# Reading an antibody interface with a DivIVA domain-containing protein

Target, a DivIVA domain-containing protein: MMTDMITSIQLDETPLRQSPQTKPGDRYRQQDVDTLLRLASFSLDHPNEKLALTAREIRTWGIPTTIYGYDKDEIDDLLDRIATTLEQLQSNGEETEAGR

Starting antibody Fv: VH: EVKLHQSGAELVNPGASVKISCKAPGYTFTDYLMEWVKQRPGHGLEWIGEIFIKSGLTNYNEKFKDKATFTADTSSNTAYMQLSSLTSDDSAVYYCAKGFIQYWGQGTTVTVSS VL: DIELTQSPSSMYASLGERVTITCKASQDINKYLNWFQQKPGKSPKTLIYHADNLADGVPSRFSGSGSGQDYSLIISSLEFEDMGIYYCLQYLIVPLTFGGGTKLELK

Binder residues carry the label VH or VL, and unlabelled residues belong to the target. Numbering is sequential along each chain, without an antibody scheme.

The site includes helical residues I9, D12, Q31, T35, R38, L39, S41, F42 and D45, and loop residues H46, E49, K50, L51 and W61. In the starting design, the first running best, VH E35 and VH E50 form salt bridges with R38. All structures and binding outcomes here are computed predictions, not laboratory measurements.

## Round 1

How does VH F100S + VL N53Y compare with the start?

Result: It ranks far worse. Serine removes the VH ring that lies against R38, L39 and F42, while tyrosine enlarges the VL side chain beside K50. Lost hydrophobic packing is a plausible cause, but the variant has no reliable pose to inspect.

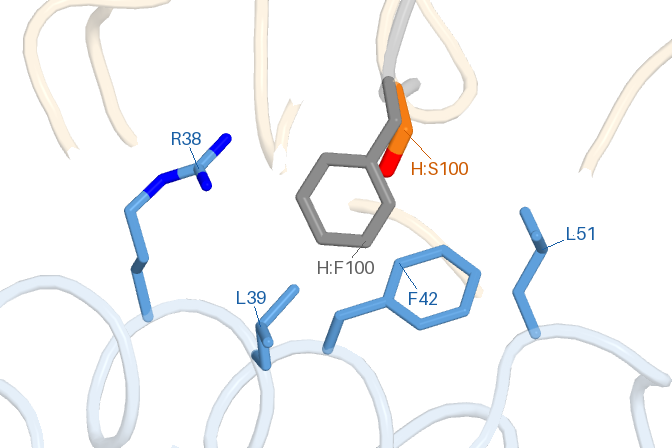
VH F100S overlaid on the earlier pose near R38, L39, F42 and L51, with the old side chain gray, the new orange and target residues blue. Only one of the repeated predictions is pictured each time, with dashes for its possible hydrogen bonds; a bond that most other predictions lack is treated as absent in the text.

## Round 2

What happens with VH K54E + VL A55M?

Result: The pair ranks far worse. VH K54 touches I9 and forms a salt bridge with D45, whereas VL A55 has no consistent target contact. Glutamate probably turns attraction to D45 into repulsion, though the variant cannot be placed with confidence.

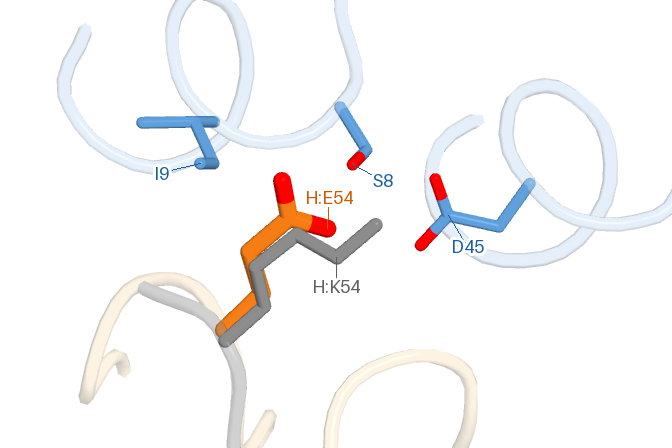
VH K54E on the earlier pose, near S8, I9 and D45.

## Round 3

Where does VL N30R + VL I93V rank?

Result: It ranks better and becomes the running best. VL N30 only grazes W61; the longer arginine lies against it and hydrogen-bonds to its backbone. This may outweigh losses nearby: VL V93 gives up most of isoleucine's contact with Q31 and T35, and backbone hydrogen bonds from VL L92 to T35 and VL V94 to Q31 disappear.

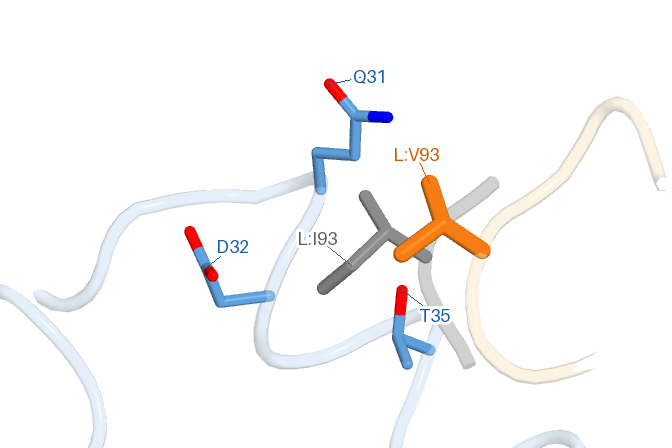
VL I93V beside Q31, D32 and T35.

## Round 4

What does VH F52W + VH L57G do?

Result: The design ranks far better, and both mutations carry forward. At VH 52, phenylalanine touches R38, while tryptophan spans R38, S41 and F42. VH Y32 also regains contact with F42. Glycine gives up leucine's packing against D12, so the broader ring is the likelier benefit, though neither mutation is tested alone.

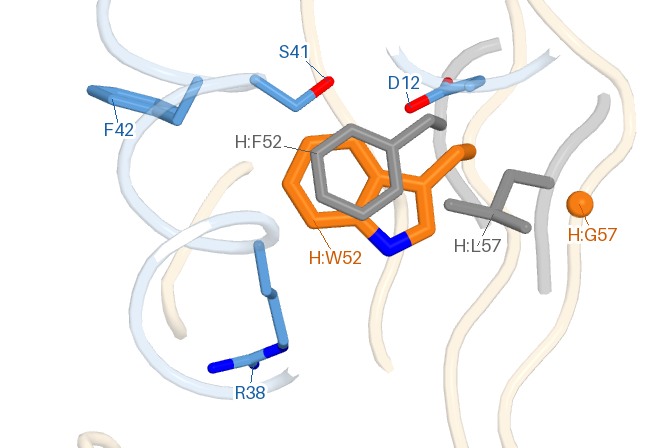
VH F52W + VH L57G with D12, R38, S41 and F42.

## Round 5

How does VH D31E + VH G57K fare?

Result: This pair ranks better, giving a new running best. VH 31 keeps its backbone hydrogen bond to H46, and lysine restores contact between VH 57 and D12. A positive charge near that acid may help, although no salt bridge is modelled.

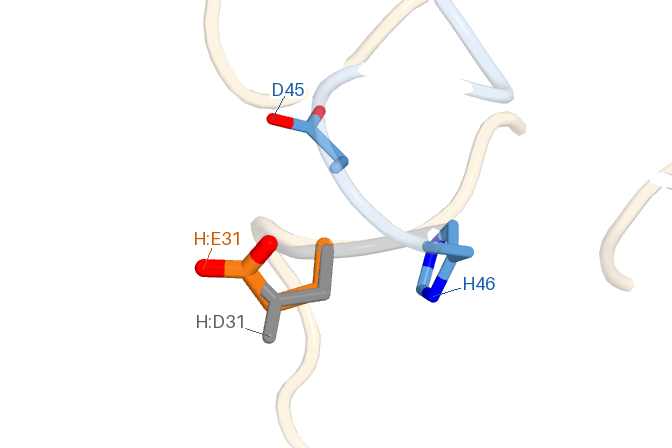
VH D31E near D45 and H46.

## Round 6

What follows from VL R30S + VL V94L?

Result: The variant ranks worse and is set aside. Serine loses arginine's packing and hydrogen bond with W61, while leucine meets R38 just as valine does. The loss at W61 is the likelier explanation.

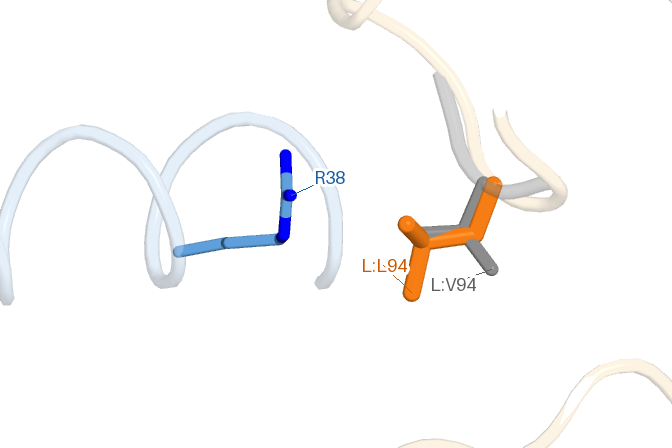
VL V94L beside R38.

## Round 7

How does VH K57V + VL Y32I compare with the running best?

Result: It ranks far worse. Valine loses lysine's contact with D12, and VH S55 lets go of D12 as well. Isoleucine still touches L39, as tyrosine does. Separation from D12, loss of the aromatic ring, or both could be responsible.

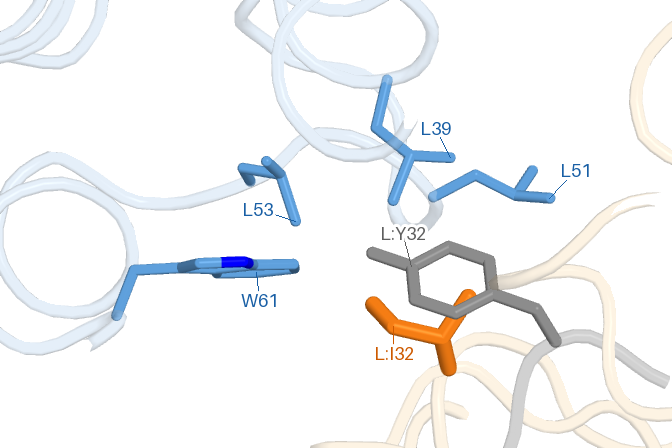
VL Y32I among L39, L51, L53 and W61.

## Round 8

What is the effect of VH K54Q + VL R30N?

Result: Together they rank far worse. Glutamine preserves contact with I9 but, being neutral, cannot form lysine's salt bridge with D45. Asparagine merely brushes W61, without arginine's hydrogen bond. Both polar losses probably matter, despite contacts gained elsewhere.

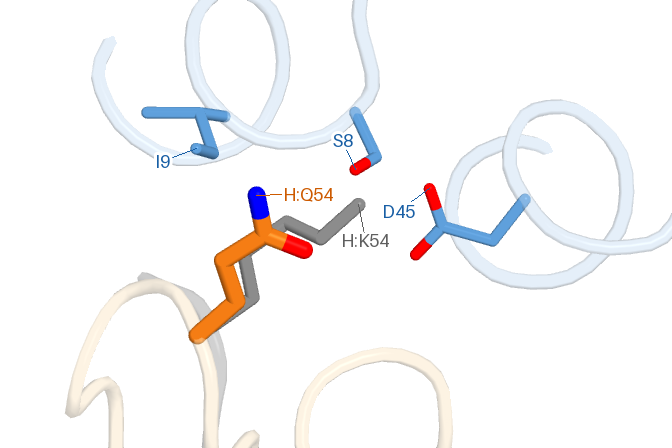
VH K54Q with S8, I9 and D45.

## Round 9

Where does VH W52L + VL R30N stand?

Result: It ranks far worse, with no dependable pose. Leucine probably cannot match tryptophan's coverage of R38, S41 and F42, and the arginine that engages W61 is removed at the same time.

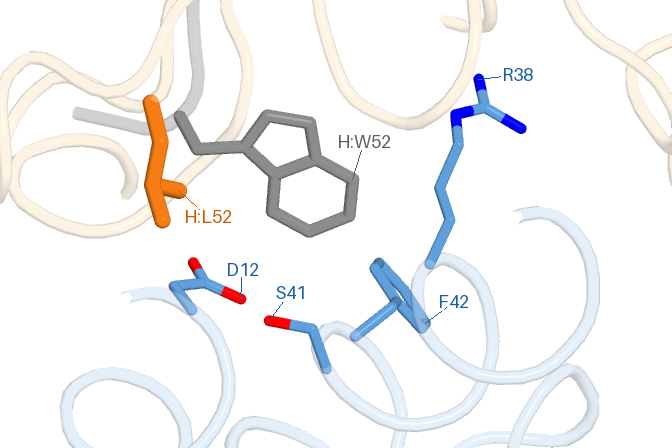
VH W52L on the earlier pose, near D12, R38, S41 and F42.

## Round 10

What comes of VL R30S + VL Y32G?

Result: The design ranks far worse. Serine loses arginine's hold on W61, and glycine loses tyrosine's on L39. Round 6 shares VL R30S and falls less, suggesting that removing the tyrosine adds a cost of its own.

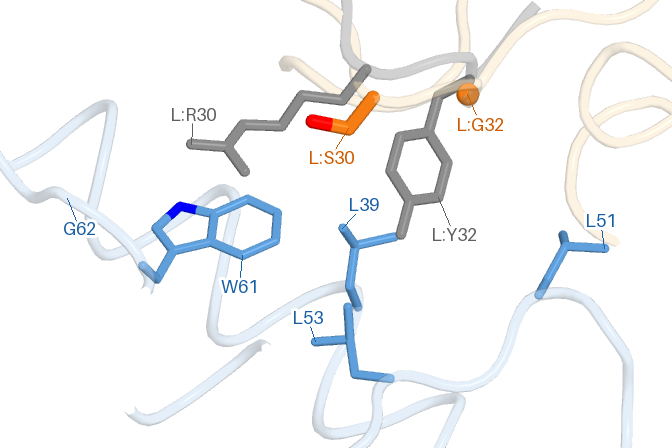
VL R30S + VL Y32G near L39, L51, L53, W61 and G62.

## Round 11

How does VH Y32F + VL L96F rank?

Result: This combination ranks far worse. VH Y32 rests against F42 and H46 and hydrogen-bonds to E49; phenylalanine, lacking the hydroxyl, keeps none of these contacts. VL F96 presses against R38, which leucine only skims, and the salt bridge from VH E35 to R38 disappears. The added bulk may disturb that pairing.

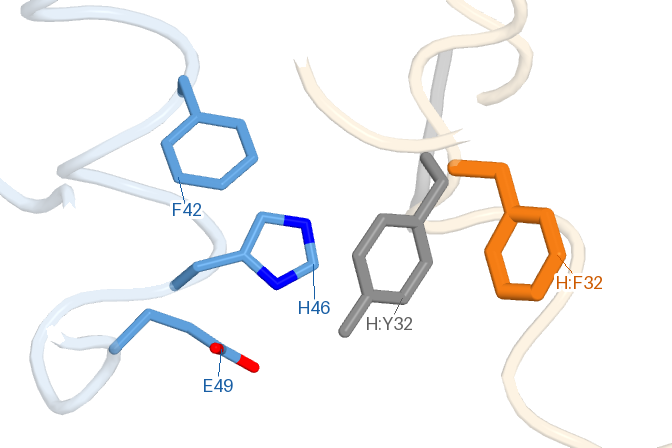
VH Y32F beside F42, H46 and E49.

## Round 12

What does VH Y32G + VH F100W bring?

Result: It ranks far worse. Glycine trades tyrosine's contacts for a backbone hydrogen bond to D45, and VH E31 loses its bond to H46. Tryptophan keeps L39 and F42 and reaches L51, but leaves R38. The new contacts apparently fail to compensate.

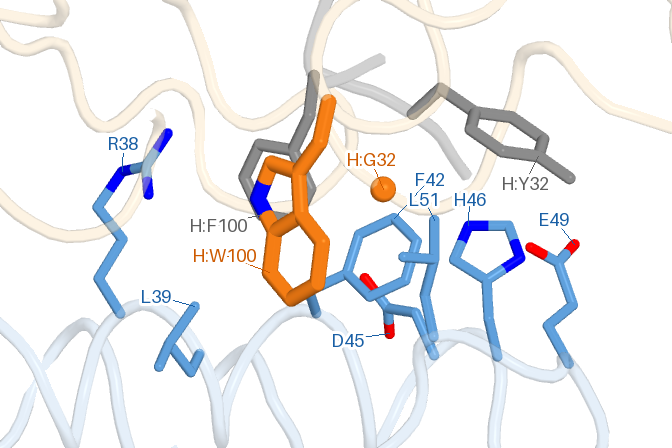
VH Y32G + VH F100W with R38, L39, F42, D45, H46, E49 and L51.

## Round 13

How does the design respond to VL Y32H + VL L92P?

Result: The variant ranks far worse. Histidine retains L39 and adds W61. Proline exchanges leucine's packing against T35 and W61 for contact with L39 and a backbone hydrogen bond to R38. These contacts do not readily explain so large a drop.

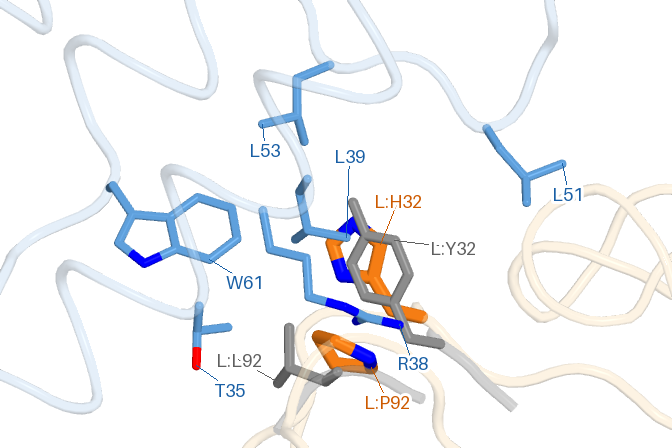
VL Y32H + VL L92P near T35, R38, L39 and W61.

## Round 14

What happens with VL Y32R + VL Y91F?

Result: It ranks about the same, and the running best stays. Arginine keeps contact with L39 and adds a salt bridge to E57. Phenylalanine preserves packing against L51 and the backbone hydrogen bond to R38, neither of which needs a hydroxyl. VH K57 loses D12, possibly offsetting any gain.

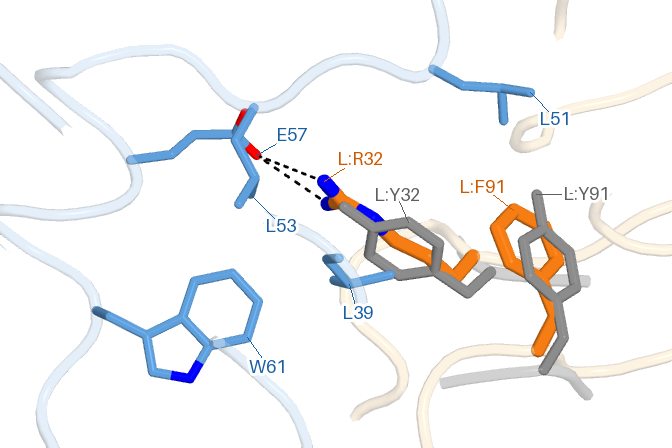
VL Y32R + VL Y91F with L39, L51, L53, E57 and W61.

## Round 15

Where does VH S55D + VL L96P rank?

Result: The pair ranks far worse. Serine hydrogen-bonds to D12, whereas aspartate sets a negative charge beside it, making repulsion a likely cause. VL 96 remains at the fringe of R38, though proline could also strain its loop.

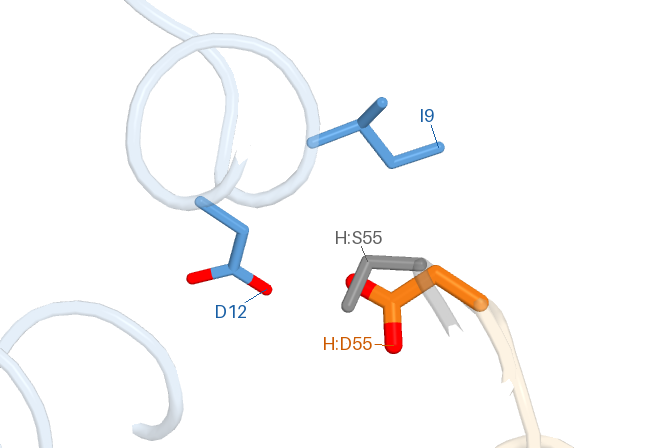
VH S55D near I9 and D12.

## Round 16

What is the effect of VH Y32D + VL Y91N?

Result: It ranks worse. Aspartate touches and hydrogen-bonds to H46 but loses F42 and E49. Asparagine keeps the backbone bond to R38 but loses L51. Trading aromatic rings for small polar groups probably sacrifices useful packing.

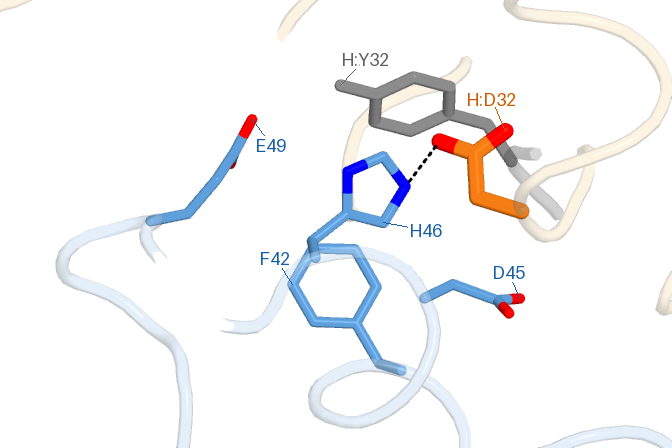
VH Y32D beside F42, D45, H46 and E49.

## Round 17

How does VL Y32P + VL L92R fare?

Result: These mutations rank far worse and leave the pose uncertain. They replace the tyrosine against L39 and the leucine against T35 and W61. Proline may distort its loop, and arginine may suit the leucine's largely nonpolar surroundings poorly.

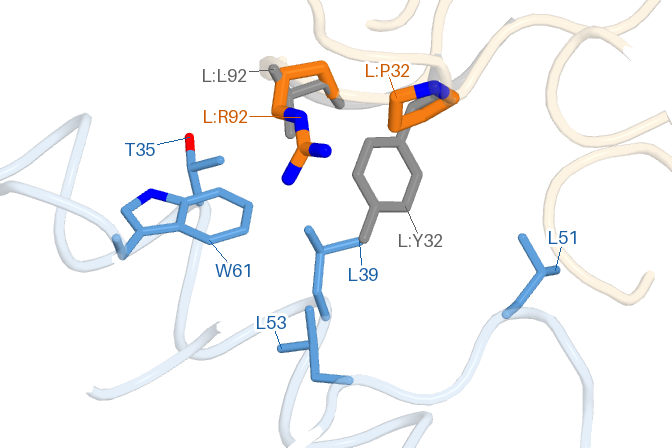
VL Y32P + VL L92R on the earlier pose, near T35, L39, L51, L53 and W61.

## Round 18

What does VL Y32G + VL L96W do?

Result: The design ranks far worse. Glycine removes the ring that meets L39, and tryptophan may crowd R38, which VL L96 only grazes. Without a trustworthy pose, both explanations remain tentative.

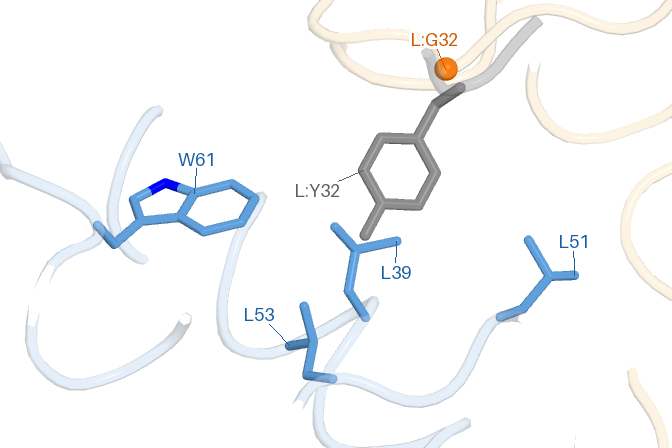
VL Y32G on the earlier pose, near L39, L51, L53 and W61.

## What this target wants

The overall best comes from round 5 and carries VH D31E + VH F52W + VH L57K + VL N30R + VL I93V. It ranks far better than the start, and its interface is predicted with confidence.

Final design: VH: EVKLHQSGAELVNPGASVKISCKAPGYTFTEYLMEWVKQRPGHGLEWIGEIWIKSGKTNYNEKFKDKATFTADTSSNTAYMQLSSLTSDDSAVYYCAKGFIQYWGQGTTVTVSS VL: DIELTQSPSSMYASLGERVTITCKASQDIRKYLNWFQQKPGKSPKTLIYHADNLADGVPSRFSGSGSGQDYSLIISSLEFEDMGIYYCLQYLVVPLTFGGGTKLELK

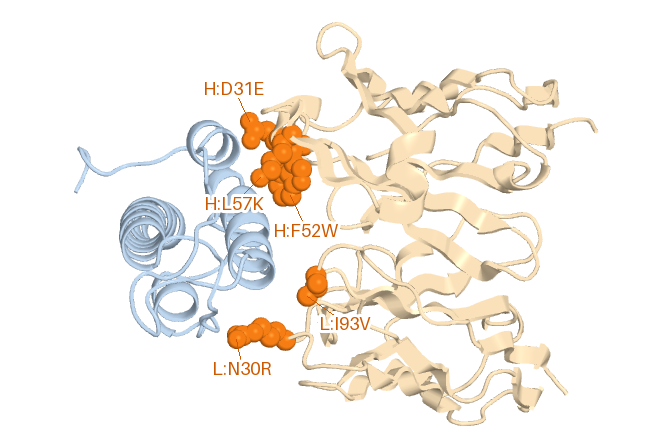
The final complex, with the target pale blue, the binder pale orange and side chains that differ from the start as orange spheres.

Because the mutations come in pairs, preferences at single positions are inferences. At the centre, the predictions favor acidic VH E35 and VH E50 around R38, with aromatic VH W52 and VH F100 covering the helix from R38 to F42. Beside them, VH Y32 offers a ring to F42 and H46 and a hydrogen bond to E49.

Near the target's aspartates, they favor positive or neutral polar side chains: VH K54 at D45, and VH S55 and VH K57 at D12. Across the site, they favor the long reach of VL R30 to W61, hydrophobic VL L92 against T35 and W61, and an aromatic VL 91 against L51. Tyrosine suits VL 32 beside L39, and arginine is tolerated there alongside VL Y91F.

The predictions favor avoiding acids at VH 54 and VH 55, shorter side chains at VL 30, bulky rings at VL 96, prolines at the tested VL positions, and small replacements for the interface aromatics.